# Substitutions in an antibody Fv against a Penicillium spindle pole body component

The target is a component of the Penicillium spindle pole body, the fungal microtubule-organizing center; the sequence used may represent a single domain.

Target sequence: MHLLEQFISLRYELIDSLTAWVNNSYFIPPEAMAIVLDKASQDISLYEDLGNGRFYYNCDQIKHILSFASHELRKKQRLTRDILRIMDNLVVRLRQLQIN

The site is an arginine-rich helix and the loop preceding it, and the binder is an antibody Fv.

Starting design: VH: EVQLQESGPSLVKPSQTLSLTCSVTGDSNIRNELSWIRKFPGNKLEYMGYIFDERDIYYHPSLKSRISITRDTSKNQHYLQLSSVTTEDTATYYCANNGGRYWGEGTLVTVSA VL: DIVLTQSPATLSVTPGDSVSLSCRASQSVDKFLHWYQQKSHESPRLLIKYISSRLSGIPSRFSGSGSGTDFTLSINSVETEDFGMYFCQQDKTSLVTFGGGTKLEIK

Predicted starting complex, target first:
């Protein structure tokens, strides 16, 4: 299924980007990472109906965390311990995100 | 893949400064955020503070006047200093990182005359 | 300070029983509630992060649930290696706090 494969690719790439950025292996400015987070939220909306209501709810939670992370990153303009914690929560939830 | 080990004296006299070192070894892709936690007799855990970098350090308010958390990134070591100790500071001291995914073995520090 | 109140303080069970451990926060911790196990003479072991996300290598008999201020750790069919202390922990703020713990012991 093309949509399922696209979703799996999106999730993988996002996890890798977030992990590399917080580990200082992928250096882009905070405002550019915030744009990545905003784009990711838009992209997840394309796939949130692939699964059941639990999947939709989990996608909605992830979108809220992405938006919050983007806001905090634009506000702080650097990685802080608080932002690292938000990014960690996001990565954990993305890894656990299952269609069924 | 990350290993943490606490080291320092196991016995400290009242009014002295407790000094502990946390040595971090293993996979180098782990961020240098490090926390100190202690466990009192009776199984009570207290989060003492963290260092993320020199601009992002936090101390528990009850310890703020007596605690220092520092690091030496060239040695992969983190340091806890707790001044003016009393017998109430007797506890097992732990370092932990990566949001609590890795913990040291802990070191019992007894404060006694 | 965000106070985490765990109940019961002690839970005596026979292997094979299913149990639920409660953690209540004095104010909302959002999703930033985590569960640890600590056996005698060992360091704390992280079981579950962010309410319900089990760490790699943690048996599926452990599960977490709840939201806001009320949280539960469930152990389906307790095994002998599960006896020990269980702590909830929040890190919504830099003032990280732990619950007082629940001792899971053999009946």

Binder residues carry the prefix H: (heavy chain) or L: (light chain), while target residues have none. Numbering is sequential along each chain. All structures and binding changes are computed predictions, not laboratory measurements.

In the starting model, CDR-H2 covers Arg78 to Arg81 and Leu84. The light chain follows the helix from Arg85 to Arg93, and CDR-H3 reaches Asp88. Each variant is built on, and compared with, the running best.

## 1. H:Arg55Ser/L:Tyr50Thr/L:Thr93Ser

This variant is predicted to bind the target worse. In CDR-L2, L:Tyr50 hydrogen-bonds to Asp88 and lies against Asp88, Asn89 and Val92; the shorter threonine retains only Val92. H:Ser55 gives up packing against Arg78, and L:Ser93 loses a marginal contact with Arg85. These losses probably outweigh a new hydrogen bond from L:Ser52 to Gln96, and the starting design is retained.

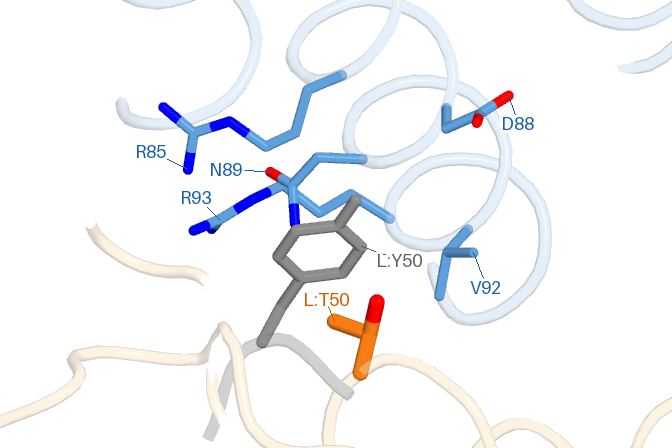
L:Tyr50Thr beside Asp88, Asn89 and Val92, with the old side chain in gray, the new one in orange and target residues in blue. Here and below, any dashes link polar atoms that lie close in one sampled model; only those that persist from model to model count as bonds in the text.

## 2. H:Phe52Tyr/H:Arg55Glu

The expected effect on affinity is strongly detrimental. In CDR-H2, H:Phe52 rests against Leu79, Thr80, Arg81 and Leu84, while H:Arg55 lies against the similarly charged Arg78. Glutamate might seem a better partner for Arg78, but the variant cannot be placed reliably on the target. One possibility is that the snug phenylalanine site does not accommodate an added hydroxyl.

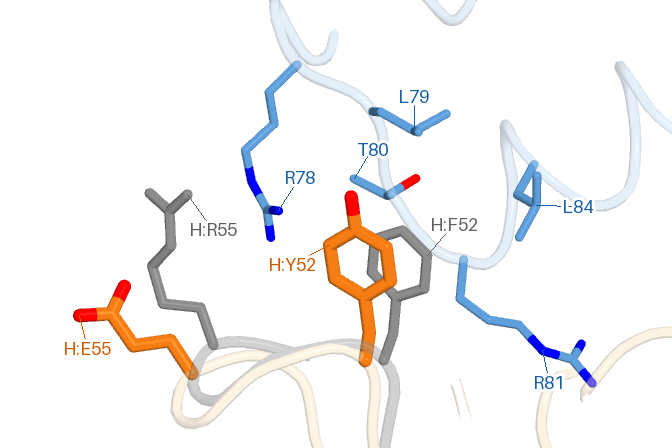
H:Phe52Tyr/H:Arg55Glu superimposed on the earlier pose, with Arg78 to Arg81 and Leu84.

## 3. H:Arg31Asn/L:Tyr50Leu

This pair is modelled as unfavorable for binding. It replaces H:Arg31 in CDR-H1, which hydrogen-bonds to the Val22 backbone, and removes the tyrosine hydroxyl available to Asp88. The new contacts are uncertain. Together with variant 1, the result suggests that L:Tyr50 matters, although neither variant isolates it.

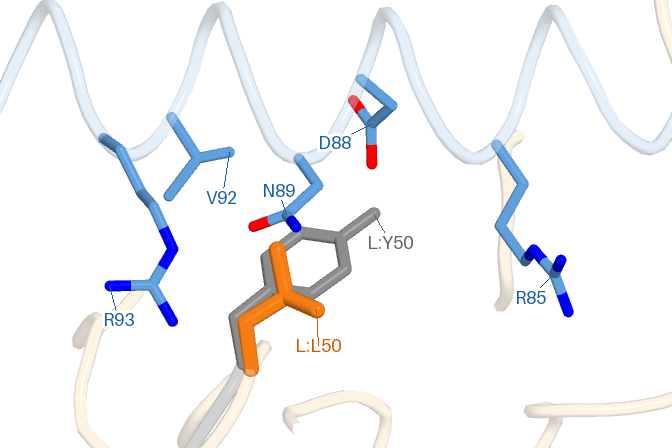
L:Tyr50Leu superimposed on the earlier pose, near Asp88, Asn89 and Val92.

## 4. H:Phe52Tyr/H:Arg55Glu/L:Ser53Gln

The variant is predicted to bind much worse. L:Ser53 only grazes Val92 and Gln96, and glutamine could reach further. Adding it does not rescue the heavy-chain pair from variant 2, and again no dependable binding mode emerges.

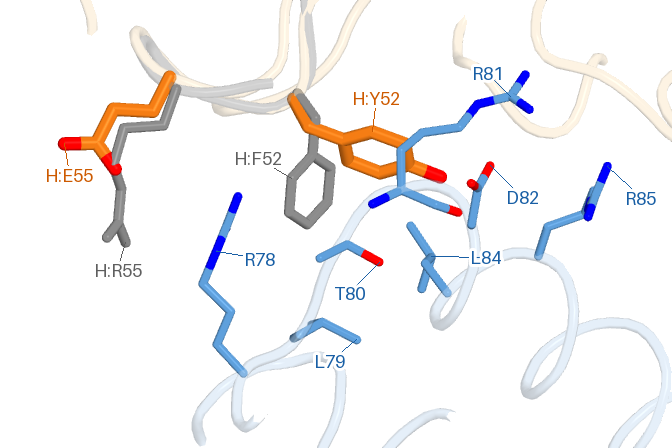
H:Phe52Tyr/H:Arg55Glu overlaid on the earlier pose, with Arg78 to Asp82, Leu84 and Arg85.

## 5. H:Ile30Thr/L:Lys31Asp

The computed effect on affinity is strongly beneficial, and this variant becomes the running best. In CDR-L1, L:Lys31 holds a positive charge against Arg93. Aspartate instead forms a salt bridge with Arg93, and both hydrogen-bonds to and packs against Asn89. H:Thr30 gains only a faint contact with Asn23, and H:Glu33 loses its salt bridge with Arg81. Turning repulsion into attraction is a plausible explanation, though the two substitutions are not tested separately.

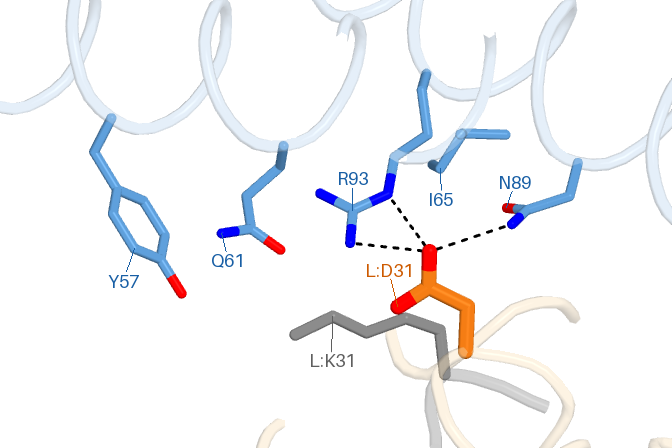
L:Lys31Asp with Ile65, Asn89 and Arg93.

## 6. H:Arg31Glu/H:Asp56Ser

These substitutions are predicted to be unfavorable for binding. In the running best, H:Arg31 lies against Asn24 and Leu79, whereas glutamate finds no lasting contact. H:Asp56 hydrogen-bonds to the Arg81 backbone, whereas serine merely brushes Arg78. The salt bridge from H:Glu33 to Arg81 returns but apparently does not compensate.

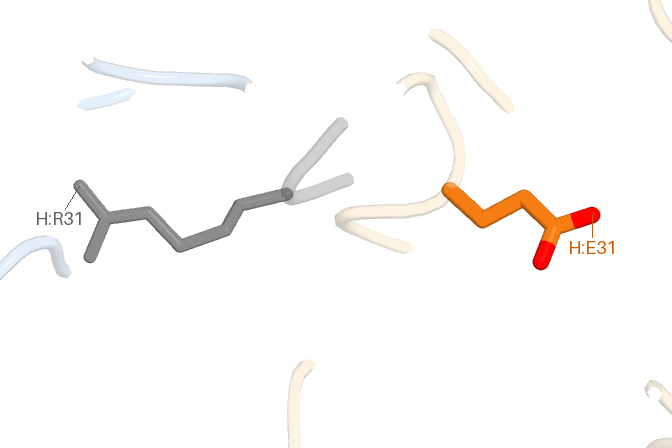
H:Arg31Glu with the old binder overlaid on the new pose and no target residue near enough to draw.

## 7. H:Phe52Leu/H:Arg55Gly

This variant is expected to bind much worse. Leucine only skims the Leu79 to Arg81 surface that phenylalanine covers, and glycine loses both the packing and the main-chain hydrogen bond to Arg78. H:Asp56 leaves the Arg81 backbone and replaces H:Asp53 as the salt-bridge partner of Arg78, while H:Asn32 gains a hydrogen bond to the Val22 backbone. Less bulk and more flexibility probably loosen the fit of CDR-H2.

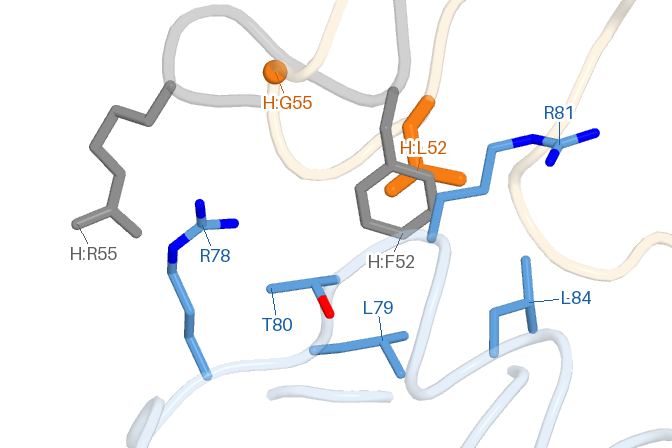
H:Phe52Leu/H:Arg55Gly with Arg78 to Arg81 and Leu84.

## 8. H:Tyr50Arg/H:Arg55His/L:Asp91Ser

The predicted effect on affinity is strongly detrimental. In the running best, H:Tyr50 packs against Arg81, and L:Asp91 in CDR-L3 holds it through a salt bridge and a main-chain hydrogen bond. The variant removes that acid, adds a positive charge nearby and alters the Arg78 contact at H:Arg55. Repulsion from Arg81 is plausible, but the modelled complex is too uncertain to show it.

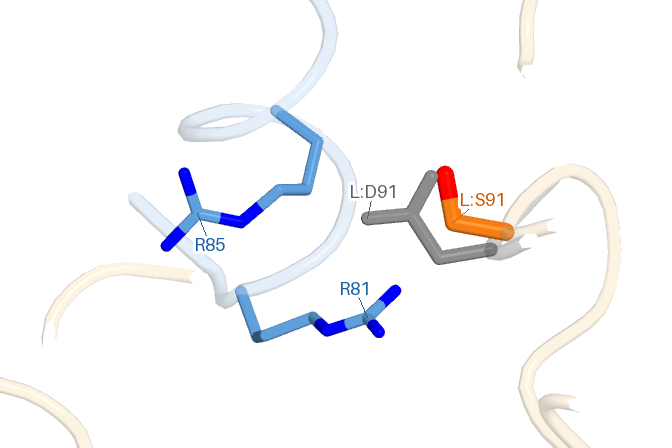
L:Asp91Ser superimposed on the earlier pose, with Arg81 and Arg85.

## 9. H:Asn32Lys/H:Glu33Asp/H:Tyr50Arg

The combination is modelled as highly unfavorable for binding. Beforehand, H:Asn32 hydrogen-bonds to Arg85, H:Glu33 forms a salt bridge with it, and both H:Glu33 and H:Tyr50 lie against Arg81. Afterwards the Fv sits differently: H:Arg50 hydrogen-bonds to Tyr57, and the other two residues graze Gly53. Two added positive charges probably suit the original basic patch poorly.

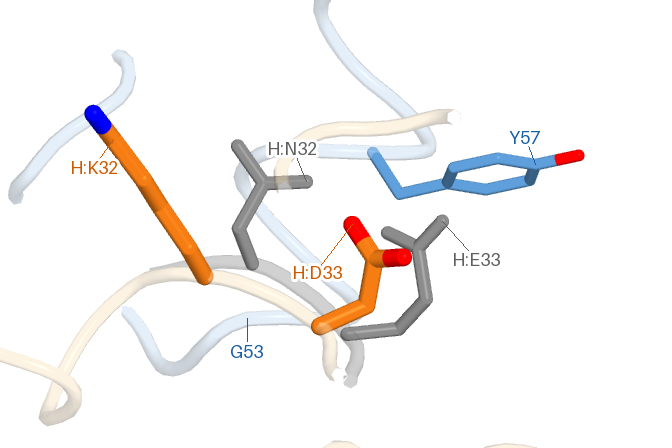
H:Asn32Lys/H:Glu33Asp near Gly53 and Tyr57, with the old binder overlaid on the new pose.

## 10. H:Phe52His/H:Gly99Asp/L:Ser52Val

The variant is computed to bind much worse. H:His52 hydrogen-bonds to the Leu79 backbone and packs against Thr80, Arg81 and Leu84, so the site stays occupied. H:Asp99 loses a slight contact with Arg85, H:Glu33 stops packing against Arg81, and L:Val52, like the serine, hardly reaches Gln96. The contacts do not readily explain so large a decline.

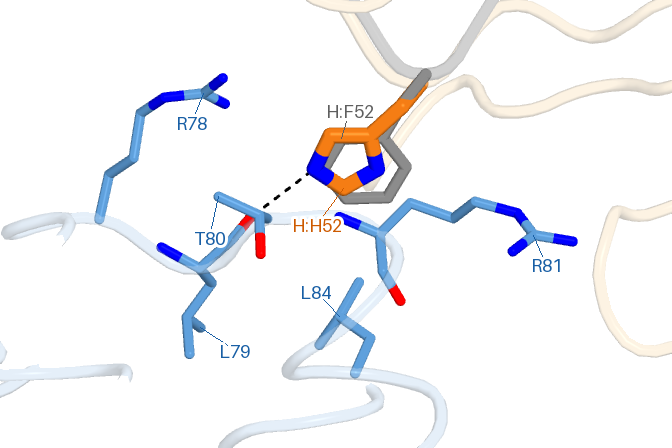
H:Phe52His with Leu79, Thr80, Arg81 and Leu84.

## 11. L:Phe32Thr/L:Ser53Tyr

Little effect on affinity is expected, and the pair is not carried forward. L:Phe32 covers Arg85 and Ile86, whereas threonine scarcely meets Arg85; L:Tyr50 also loses a hydrogen bond to the Arg85 backbone. Meanwhile, L:Tyr53 turns marginal contacts with Val92 and Gln96 into packing. One aromatic contact gained may offset another lost.

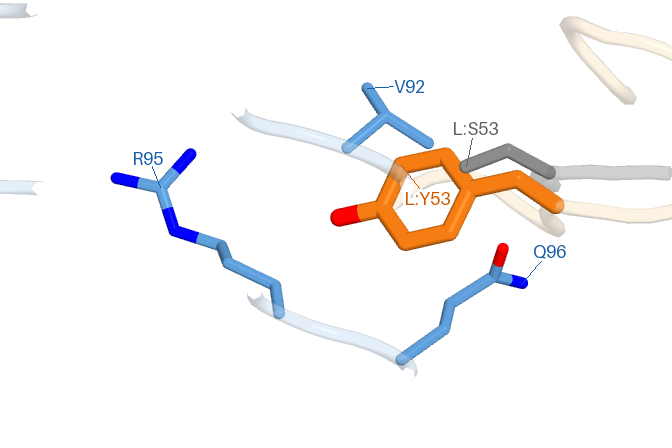
L:Ser53Tyr with Val92, Arg95 and Gln96.

## 12. H:Asp56Met/H:Gly99Arg

This pair is predicted to be highly unfavorable for binding, and no reliable pose results. Methionine lacks the carboxylate with which H:Asp56 can accept a hydrogen bond from the Arg81 backbone. In CDR-H3, arginine brings bulk and positive charge to a position bordering Arg85. Either change could be responsible.

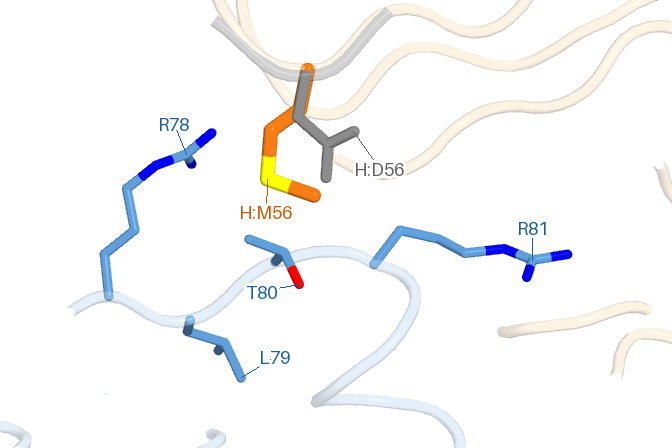
H:Asp56Met superimposed on the earlier pose, with Arg78 to Arg81.

## 13. H:Tyr50Lys/H:Asn98Gln/L:Ser94Leu

This variant is expected to bind much worse. H:Tyr50 packs against Arg81, while H:Asn98 lightly contacts Arg85 and L:Ser94 borders Arg81 and Asp82. The contacts of their replacements cannot be assigned with confidence. As in variants 8 and 9, a cation replaces the ring beside Arg81, suggesting a shared cause.

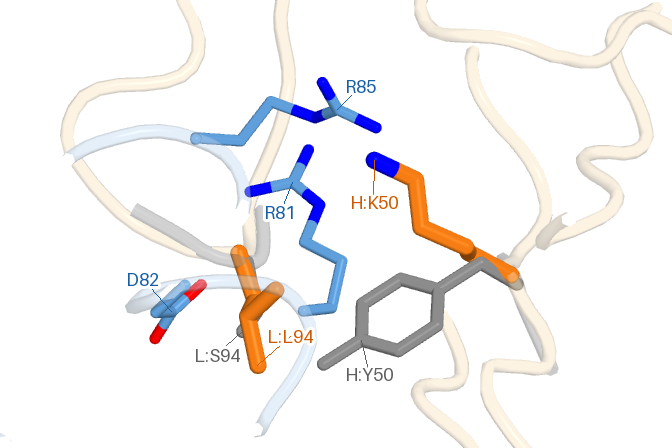
H:Tyr50Lys/L:Ser94Leu overlaid on the earlier pose, with Arg81, Asp82 and Arg85.

## 14. H:Arg55Leu/L:Ser53Phe

The modelled effect on affinity is beneficial, and both substitutions enter the running best. H:Leu55 keeps the main-chain hydrogen bond to Arg78 without placing a positive charge beside it. L:Phe53 lies against Val92, Arg93 and Gln96, where serine makes little contact. Relieved repulsion and added aromatic packing may both contribute.

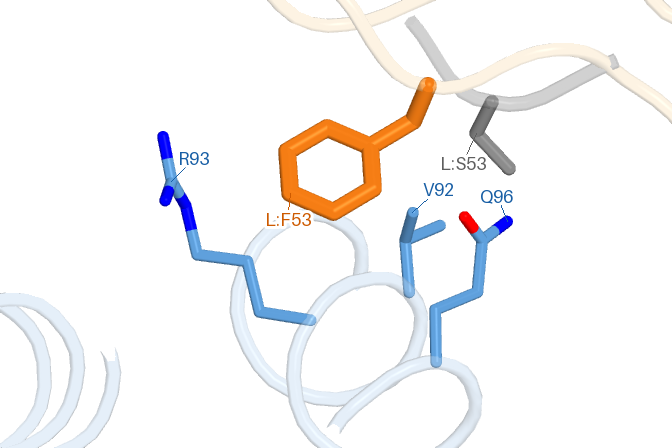
L:Ser53Phe with Val92, Arg93 and Gln96.

## 15. H:Arg101Glu/L:Phe53Gln

These substitutions are computed to be unfavorable for binding. The CDR-H3 salt bridge from H:Arg101 to Asp88 disappears, as does the packing of L:Phe53 against the helix. Neither new residue keeps a stable target contact, and the Fv adopts a different pose. This variant alone cannot distinguish the two losses.

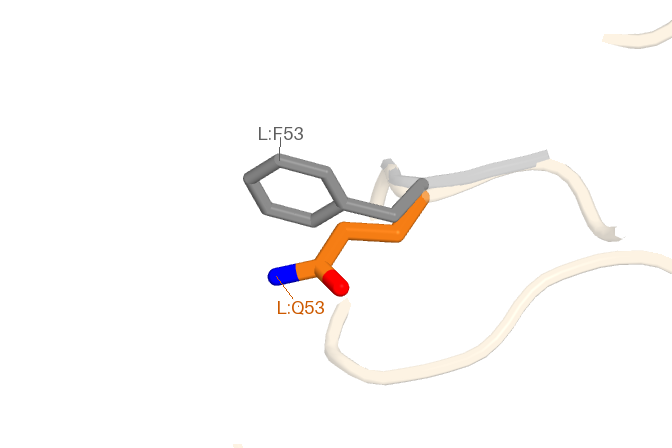
L:Phe53Gln with the old binder overlaid on the new pose and no target residue within drawing range.

## 16. H:Arg101Glu/L:Ser52Asn/L:Thr93Ser

The variant is predicted to bind better and becomes the running best. L:Asn52 hydrogen-bonds to Arg93 and Gln96, where serine has no persistent contact, and L:Ser93 remains peripheral to Arg81. L:His34 gains a hydrogen bond to Arg85, and L:Asp31 and L:Phe32 settle against Asn89, while some contacts lapse, including that of L:Phe53 with Arg93.

H:Glu101 exchanges a salt bridge for a like charge near Asp88, so the light-chain gains may outweigh a local cost. Its presence here also suggests that losing L:Phe53 contributes to the result of variant 15.

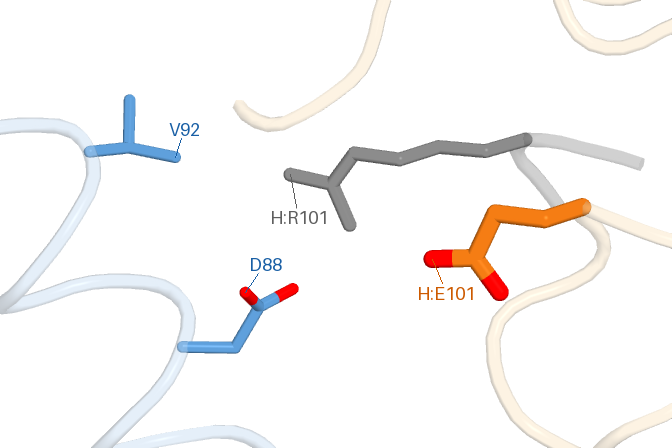
H:Arg101Glu with Asp88 and Val92.

## 17. H:Leu55Glu/L:Ser94Asp

No appreciable effect on affinity is expected, and the running best is unchanged. H:Glu55 forms a salt bridge with Arg78 in place of leucine's packing and main-chain hydrogen bond. L:Asp94 turns a slight contact with Asp82 into a pairing of like charges. Arg85 gains hydrogen bonds from the CDR-L3 backbone but loses those with L:His34 and L:Tyr50, so gains and losses may cancel. The tolerance of H:Glu55 here points tentatively to H:Phe52Tyr as the liability in variants 2 and 4.

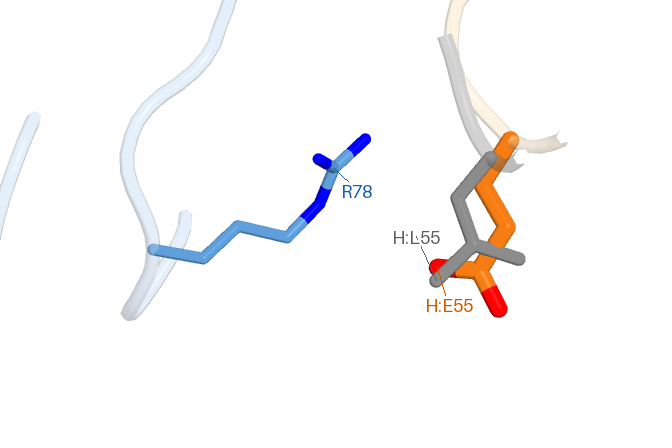
H:Leu55Glu with Arg78.

## Final design and preferences of the target

The best design overall is variant 16, predicted to bind far better than the start. It carries H:Ile30Thr/H:Arg55Leu/H:Arg101Glu and L:Lys31Asp/L:Ser52Asn/L:Ser53Phe/L:Thr93Ser.

Final design: VH: EVQLQESGPSLVKPSQTLSLTCSVTGDSNTRNELSWIRKFPGNKLEYMGYIFDELDIYYHPSLKSRISITRDTSKNQHYLQLSSVTTEDTATYYCANNGGEYWGEGTLVTVSA VL: DIVLTQSPATLSVTPGDSVSLSCRASQSVDDFLHWYQQKSHESPRLLIKYINFRLSGIPSRFSGSGSGTDFTLSINSVETEDFGMYFCQQDKSSLVTFGGGTKLEIK

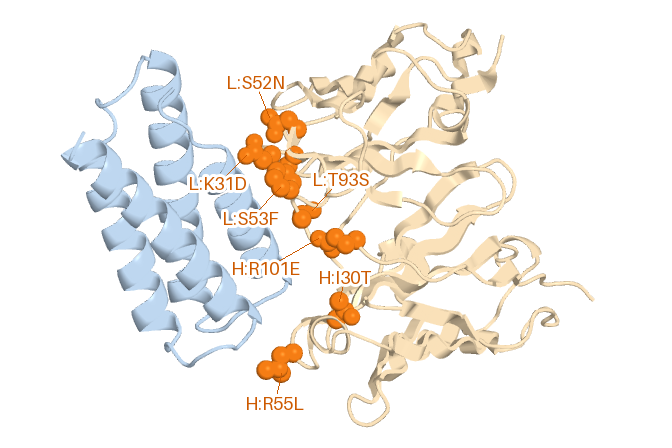
The final complex, with the target in pale blue, the binder in pale orange and side chains that differ from the start as orange spheres.

Around Arg78 to Leu84, the predictions favor retaining the rings of H:Tyr50 and H:Phe52, with H:Asp53 pairing with Arg78 and H:Asp56 engaging the Arg81 backbone. Uncharged H:Leu55 suits the position beside Arg78, where glutamate is also tolerated in one combination.

Along the helix, they favor acids opposite the arginines: L:Asp91 for Arg81 and Arg85, and L:Asp31 for Arg93. Aromatic L:Phe32, L:Tyr50 and L:Phe53 cover the surface from Arg85 to Gln96, supported by hydrogen bonds from L:His34 and L:Asn52. Asp88 pairs with L:Lys49 in the final model, and the H:Arg101 salt bridge appears dispensable.

The predictions argue against adding positive charge near Arg81, Arg85 or Arg93, and against replacing H:Phe52, H:Asp56 or L:Tyr50. Because every variant combines substitutions, these preferences for individual positions remain inferences.